# Tracing nanobody mutations against a DUF4224 protein

The target was a DUF4224 domain-containing protein from Alcaligenaceae.

Target sequence: MFRTTPSLTPDQFRWLKELRSRASLVGFDIPQPVRGQLEAMNYIEDRDGKATVTRPGAAALGSYREPPRP

Starting nanobody, numbered sequentially along its chain: QVQLQESGGGLVQAGGSLRLSCAASGTTVSSLVVGWYRQAPGKERELVAGIAPRGYTYYADSVKSRFTISRDNAKNTVYLQMNSLKPEDTAVYYCAATRTVNSDEEYWGQGTQVTVSS

Folding the sequences together gives this model.
Amino acid sequence: MFRTTPSLTPDQFRWLKELRSRASLVGFDIPQPVRGQLEAMNYIEDRDGKATVTRPGAAALGSYREPPRP
Amino acid sequence: QVQLQESGGGLVQAGGSLRLSCAASGTTVSSLVVGWYRQAPGKERELVAGIAPRGYTYYADSVKSRFTISRDNAKNTVYLQMNSLKPEDTAVYYCAATRTVNSDEEYWGQGTQVTVSS
């Protein structure tokens, strides 16, 4: 069975988490370039001006680990 | 029924280039989120590049500036241009796609081998 490695930067995680908590309210938007990155990773989808978290996006949120500090 | 067919893999020397193609049938590729994934022996599959229906792109840090994903809607095909190839890019490359509405369905190609010799 094929599995992808979930991967989020801290900015991507913060915005994806915020989106999930707001239930895709009209007018809420994730700033670029983060919005486009999440779309291209298939972590969010856009329906009539509302972004929603996909199942892969929810999985990526659940597996997020803070990266080590430099 | 949606089908994806990869092509363009092969053996190349380090520093060389390849272009992978992912031809879609049974749907319009511009309505899909398409990603190129790779899996090297003993490693997990990783997303290396993606393109959204609206045209936004994503690249993994390990391939950024060397790989370019693009889409040709007239040919219903997504490409991965791979430049400055390194031995660590050696892997089976897969294209995969999902619809933006009811995105529980994933479609996967069969994979194409890319081998980069030093």

All structures and outcomes here were computed rather than measured, so read every effect on binding as a prediction.

## 1. I51M/T57H

The first candidate changed two CDR2 residues: I51, which grazed target A40, and T57, which grazed target Q37 and A40. The pair was predicted to impair binding, and the starting design remained the parent. The candidate could not be placed reliably on the target, leaving no contacts to explain the loss.

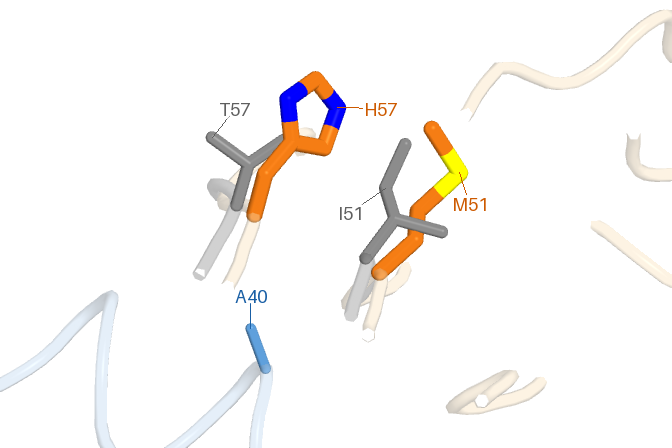
I51M/T57H near target A40, with old side chains in gray, new ones in orange and target residues in blue. Each close-up shows one of several predicted models, with close polar atoms joined by dashes; some don't hold up in repeat predictions, and the text doesn't count them.

## 2. Y58F/T98N

Y58 in CDR2 rested against target A40 and M41, while T98 in CDR3 hydrogen-bonded to target N42. Mutating both gave a better predicted binder, which became the parent.

F58 kept the old contacts and also reached target P6, and N98 added packing to the hydrogen bond with target N42. Elsewhere, binder E106 gained a salt bridge to target R3, while binder R45 and W108 left target F2. Removing the tyrosine hydroxyl may have suited the nonpolar patch around the ring, although neither mutation was tested alone.

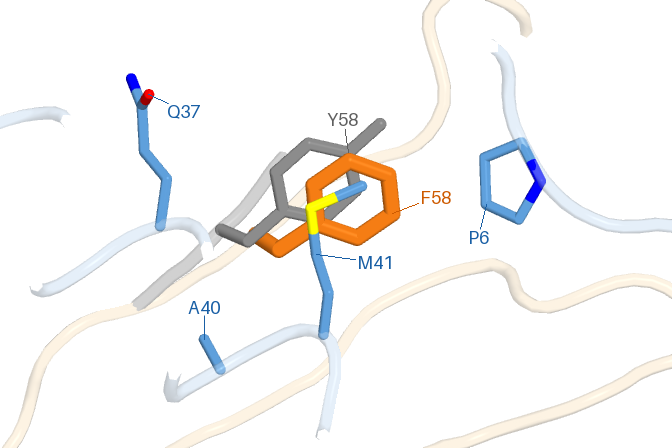
Y58F among target P6, Q37, A40 and M41.

## 3. E106R

This mutation reversed the charge of the CDR3 glutamate that paired with target R3. The candidate was inferior to the parent by the score. R106 made no salt bridge and only brushed target N42. The likely cost was replacing an attractive charge pair with a positive side chain near a target arginine.

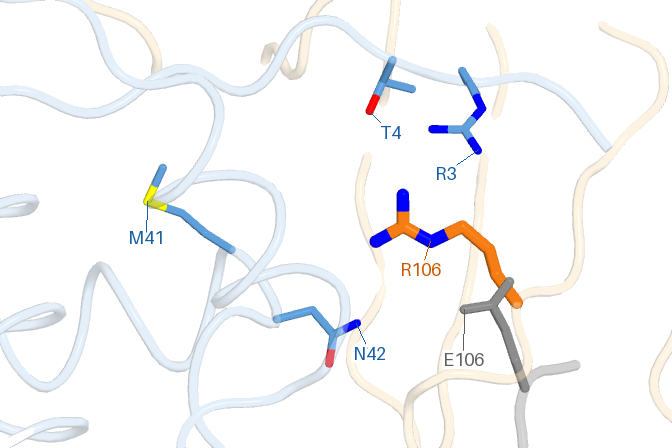
E106R with target R3, T4, M41 and N42.

## 4. N98Q

Binder N98 packed against target N42 and hydrogen-bonded to it, and glutamine offered the same amide on a longer arm. The result was expected to be a weaker binder. Q98 nevertheless kept both interactions, and although binder R45 lost its packing against target M1, the contacts gave no clear explanation.

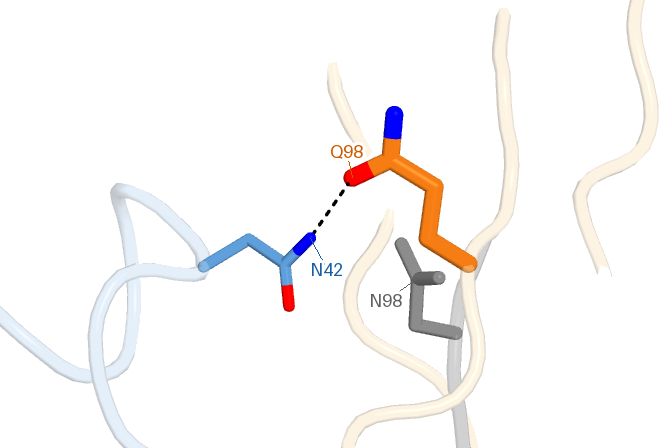
N98Q beside target N42.

## 5. R54K/Y56G

In CDR2, R54 formed a salt bridge with target E39 but also lay near the like charge of target R35. Binder Y56 hydrogen-bonded to target Q32 and leaned on both Q32 and G36. Together, the mutations were predicted to improve binding, and both were carried forward.

K54 stayed near target R35 without the salt bridge, G56 only skimmed target G36 and A40, and binder L47 came away from target M41. These losses did not account for the gain. Smaller side chains may have let CDR2 sit more comfortably against the target helix, but the two effects could not be separated.

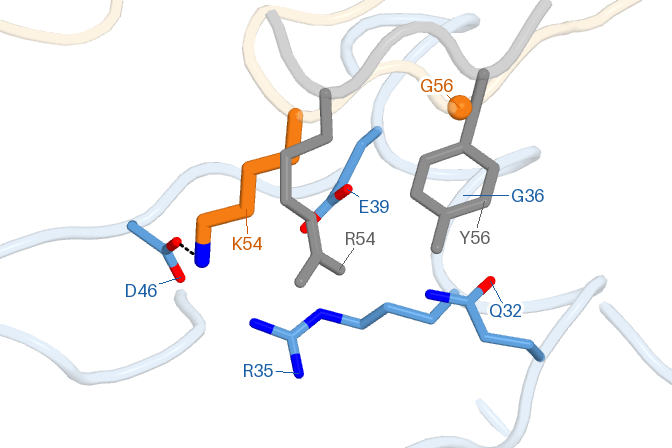
R54K/Y56G with target Q32, R35, G36, E39 and D46.

## 6. N98M

Methionine replaced the CDR3 asparagine that lay against target N42 and shared a hydrogen bond with it. Predicted binding was essentially unchanged, so the parent kept N98. M98 retained the packing without the hydrogen bond, while binder K54 gained contact with target D46 and binder R45 left target M1. The bond to N42 therefore appeared dispensable, at least with methionine in this position.

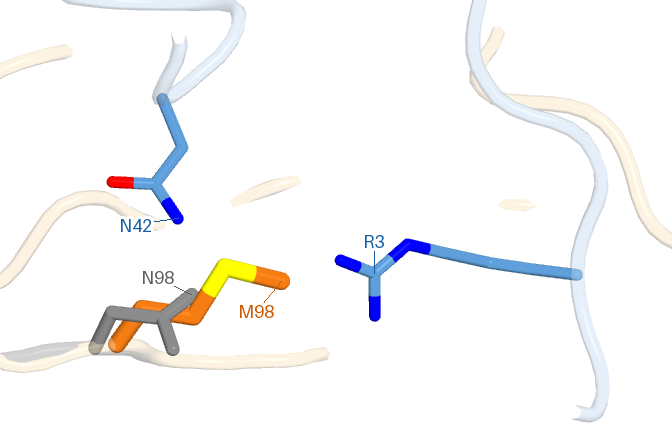
N98M near target R3 and N42.

## 7. A52N/G56Y

Binder A52 sat against E39 and A40 of the target helix, and binder G56 lightly touched target G36 and A40. Enlarging the first and restoring tyrosine at the second produced a far poorer predicted binder. No dependable pose emerged. Because earlier parents had accommodated Y56, crowding at position 52 was the more plausible cause, though this pair could not prove it.

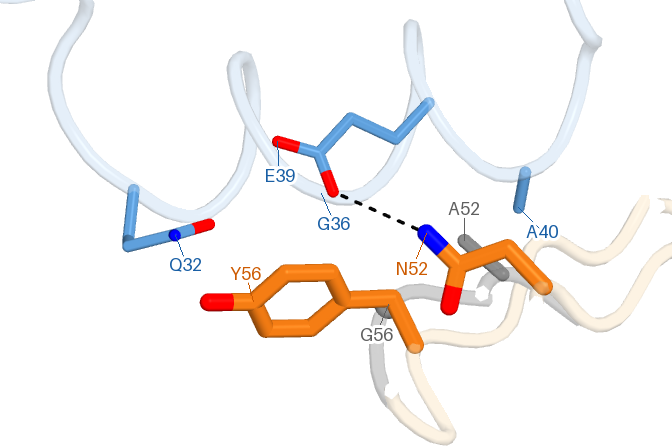
A52N/G56Y beside target Q32, G36, E39 and A40.

## 8. A52R/T100N

This candidate put arginine where binder A52 met target E39 and A40, and asparagine where CDR3 residue T100 grazed target E45 and D46. By the score, it was far inferior to the parent. Its position on the target was uncertain. A long, charged side chain probably could not fit the space occupied by alanine, but T100N may also have contributed.

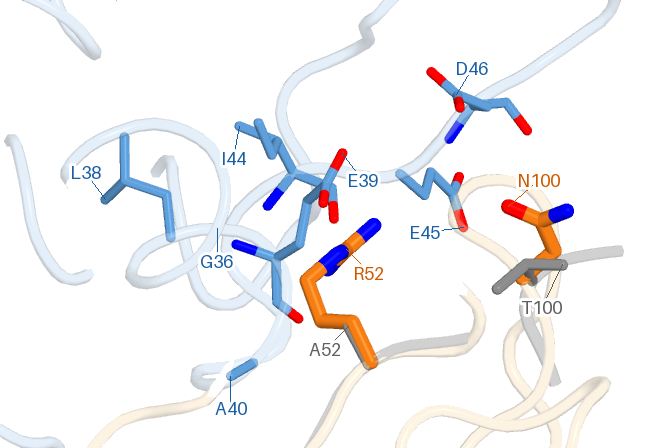
A52R/T100N overlaid on the parent's pose, with target G36, L38, E39, A40, I44, E45 and D46.

## 9. F58L

The ring of binder F58 lay against target P6, A40 and M41, and leucine kept the position hydrophobic while making it smaller. This single mutation was predicted to impair binding severely. No reliable complex was obtained. Since both tyrosine and phenylalanine had supported a defined pose, the patch seemed to need the reach and flat face of an aromatic ring.

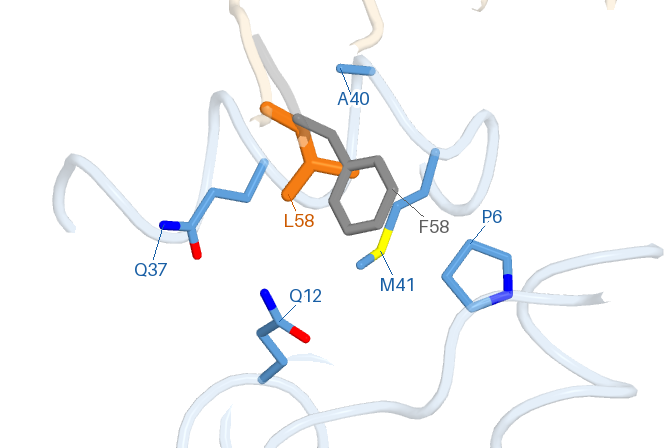
F58L among target P6, Q12, Q37, A40 and M41.

## 10. I51M

Binder I51, in marginal contact with target A40, was now mutated alone. The candidate was about level with the parent by the score and was not adopted. M51 touched A40 just as lightly, although binder A52 lost its packing there and binder Y37 lost a hydrogen bond to target R3. This tolerance pointed toward T57H as the problem in the first candidate, with the caveat that the parent had since changed.

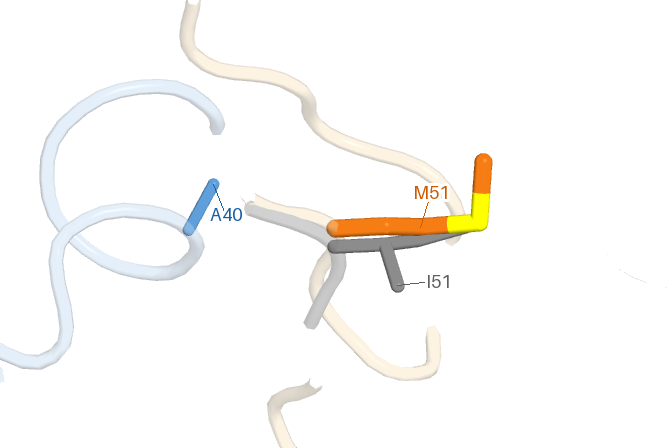
I51M next to target A40.

## 11. G56R/T100A

Both binder residues made only glancing contacts, G56 with target G36 and A40, and T100 with target E45 and D46. The double mutant was expected to be a much weaker binder. It had no trustworthy pose. Arginine may have crowded the helix or been repelled by target R35, but an effect of T100A could not be excluded.

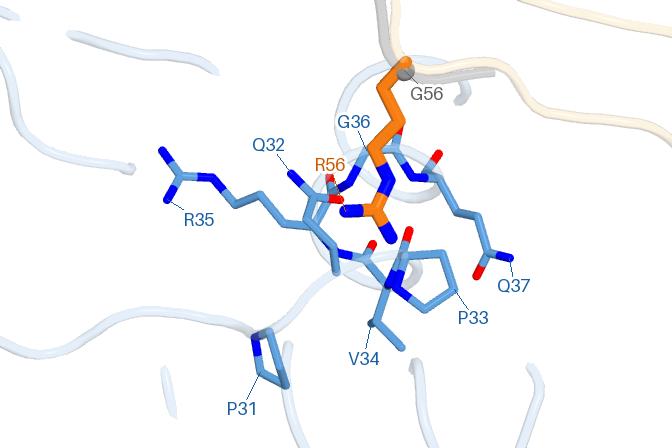
G56R superimposed on the parent's pose, alongside target residues P31 through Q37.

## 12. T57N/N98V

Binder T57 skimmed target G36, Q37 and A40, while binder N98 packed and hydrogen-bonded at target N42. Replacing them yielded a poorer predicted binder. N57 made the same faint contacts, and V98 kept only the packing. Binder V33 also withdrew from target N42, and binder Y37 and R45 lost interactions with target R3. These wider losses may have mattered more than the hydrogen bond that methionine had managed without.

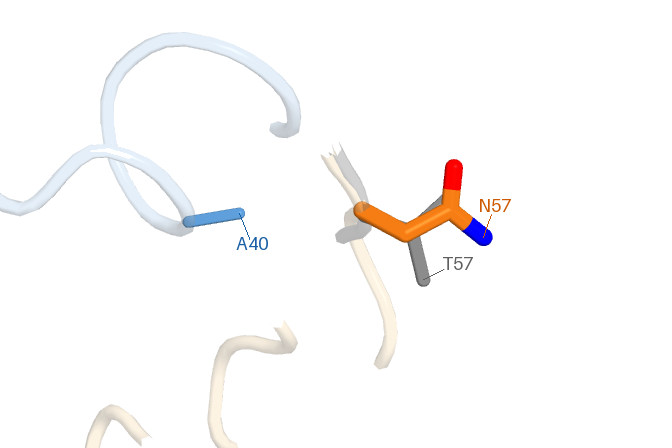
T57N near target A40.

## 13. T57F/F58L

Here an aromatic ring moved one place along CDR2, leaving position 58, which contacted target P6, A40 and M41, for position 57, which brushed target G36, Q37 and A40. The change was predicted to impair binding greatly. The model found no convincing arrangement of the two proteins. F58L alone had done comparable damage, and a neighboring ring evidently did not compensate.

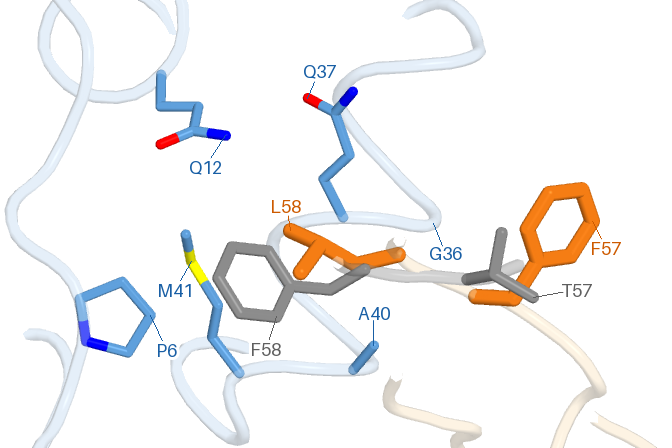
T57F/F58L with target P6, Q12, G36, Q37, A40 and M41.

## 14. I51G/N98R

This candidate removed the binder side chain that grazed target A40 and put arginine in place of the asparagine bonded to target N42. It was inferior by the score. G51 remained in faint contact, R98 packed against target N42 without a hydrogen bond, and binder Y37 lost its bond to target R3. Glycine may have loosened the base of CDR2, or the added positive charge may have been unwelcome near target R3.

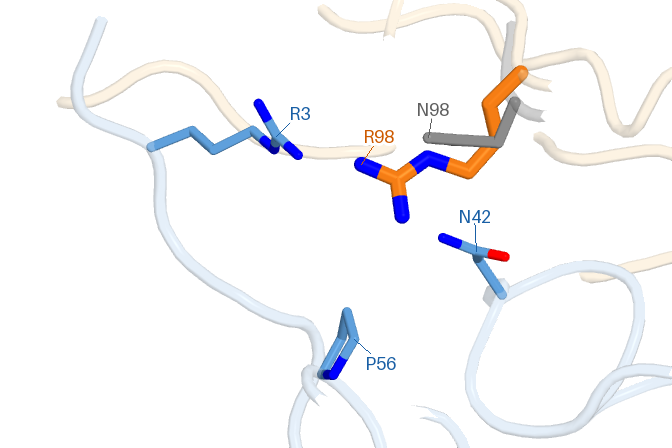
N98R with target R3, N42 and P56.

## 15. G56N/N98F

Binder G56 lay just within reach of target G36 and A40, and binder N98 held its hydrogen bond to target N42. With both mutated, the nanobody was expected to bind more weakly than the parent.

N56 gained hydrogen bonds to target E39 and the backbone of target G36, while F98 only packed against target N42. Framework contacts also shifted, with binder Y37 moving from target R3 to T4. The new bonds may not have repaid the cost of burying a polar group or accommodating the ring.

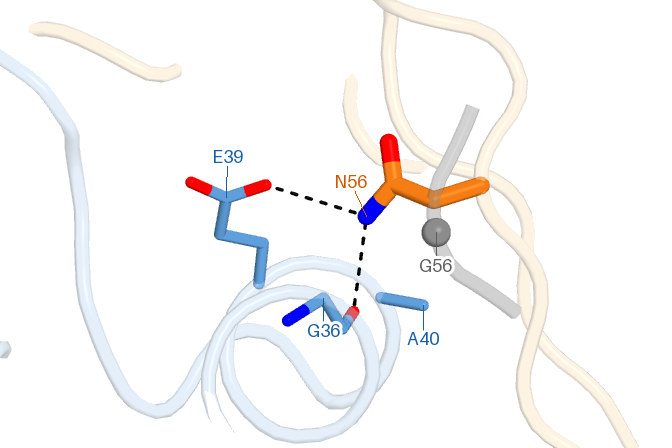
G56N beside target G36, E39 and A40.

## 16. G50S/A52L

Two small CDR2 residues grew: G50, at the edge of target A40, and A52, set against target E39 and A40. A far poorer predicted binder resulted, with no well-defined pose. Polar, charged and now hydrophobic replacements for A52 had all accompanied large losses. That pattern suggested a shortage of space, although each candidate had carried a second mutation.

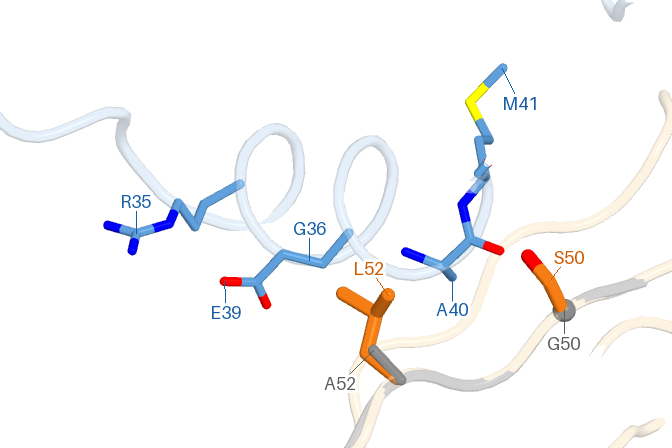
G50S/A52L laid over the parent's pose, with target R35, G36, E39, A40 and M41.

## 17. V33F/F58L

V33 in CDR1 contacted target A40 and N42, and F58 in CDR2 covered target P6, A40 and M41. Mutating them together was predicted to impair binding sharply. The candidate could not be positioned with any certainty. Because F58L was enough for such a loss, this result revealed little about V33F.

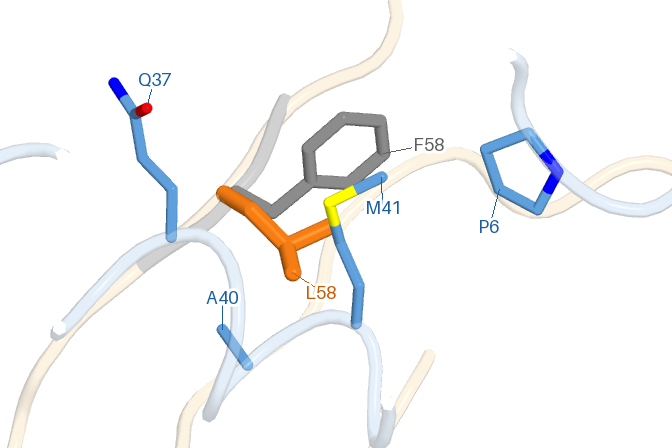
F58L overlaid on the parent's pose, near target P6, Q37, A40 and M41.

## 18. A52P

Proline replaced the binder alanine facing target E39 and A40, with no accompanying mutation. The candidate was far inferior by the score and lacked a reliable pose. This isolated position 52 as sensitive. The proline ring adds bulk and restricts the backbone, and either could have disturbed the close fit against the helix.

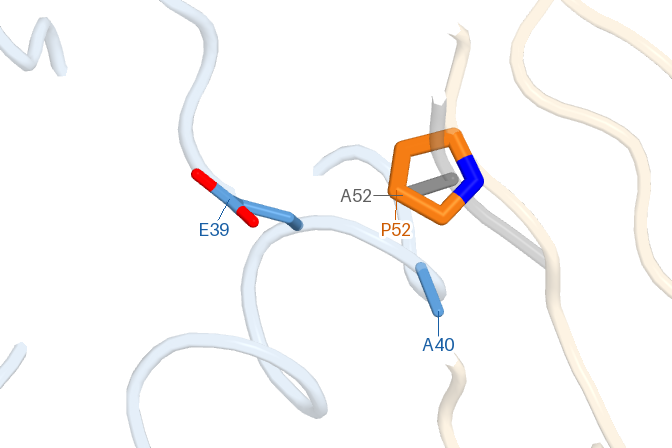
A52P facing target E39 and A40.

## 19. T100Y

T100 in CDR3 scarcely reached target E45 and D46, and tyrosine put a large ring between its backbone and hydroxyl group. The candidate was expected to be a much stronger binder and became the parent.

Y100 packed against target E39, E45 and D46, hydrogen-bonded to target R35 and E39, and paired its backbone with that of D46. Nearby, binder N102 gained hydrogen bonds to the backbone of target D46 and to target D48. The tyrosine probably bridged the target's helix and strand, settling CDR3 along the strand's edge.

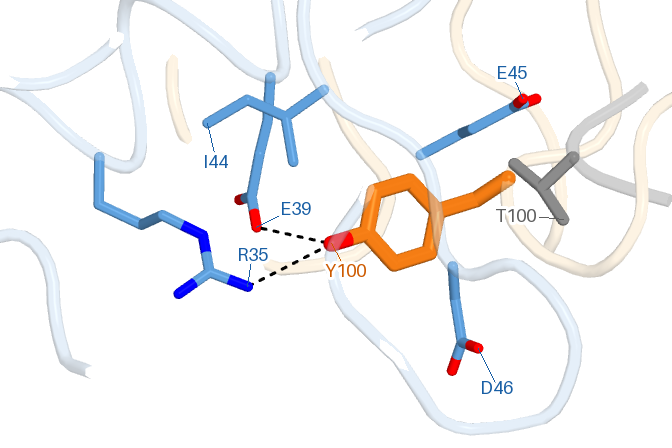
T100Y among target R35, E39, I44, E45 and D46.

## The resulting design

The best design overall carried R54K/Y56G/Y58F/T98N/T100Y and was a far better predicted binder than the starting nanobody.

Final sequence: QVQLQESGGGLVQAGGSLRLSCAASGTTVSSLVVGWYRQAPGKERELVAGIAPKGGTFYADSVKSRFTISRDNAKNTVYLQMNSLKPEDTAVYYCAANRYVNSDEEYWGQGTQVTVSS

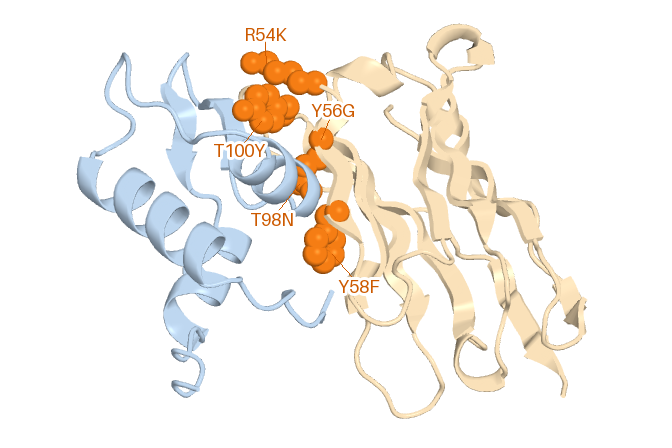
The final complex, with the target in pale blue, the binder in pale orange and side chains that differ from the start as orange spheres.

## What this target wanted from a binder

The predictions favored aromatic residues at two binder positions, with a small residue at a third. Tyrosine at 100 gave the clearest gain from a single mutation, combining packing and hydrogen bonds across target R35, E39, E45 and D46. Phenylalanine at 58 covered the nonpolar patch of target P6, A40 and M41, and alanine at 52 fitted closely against target E39 and A40.

Around these, the models favored an acidic binder residue at 106 opposite target R3, while framework residues Y37, E44, R45, L47 and W108 held the target's N-terminal segment. Binder V33 and N98 packed against target N42, with methionine about as acceptable as asparagine at 98. Binder K54 and G56 were favored as a pair.

The changes to avoid, according to the predictions, were leucine at binder position 58, proline and probably any larger residue at 52, arginine at 106 and glutamine at 98. Adding a side chain back at 56 never helped, although it was tried only alongside other mutations.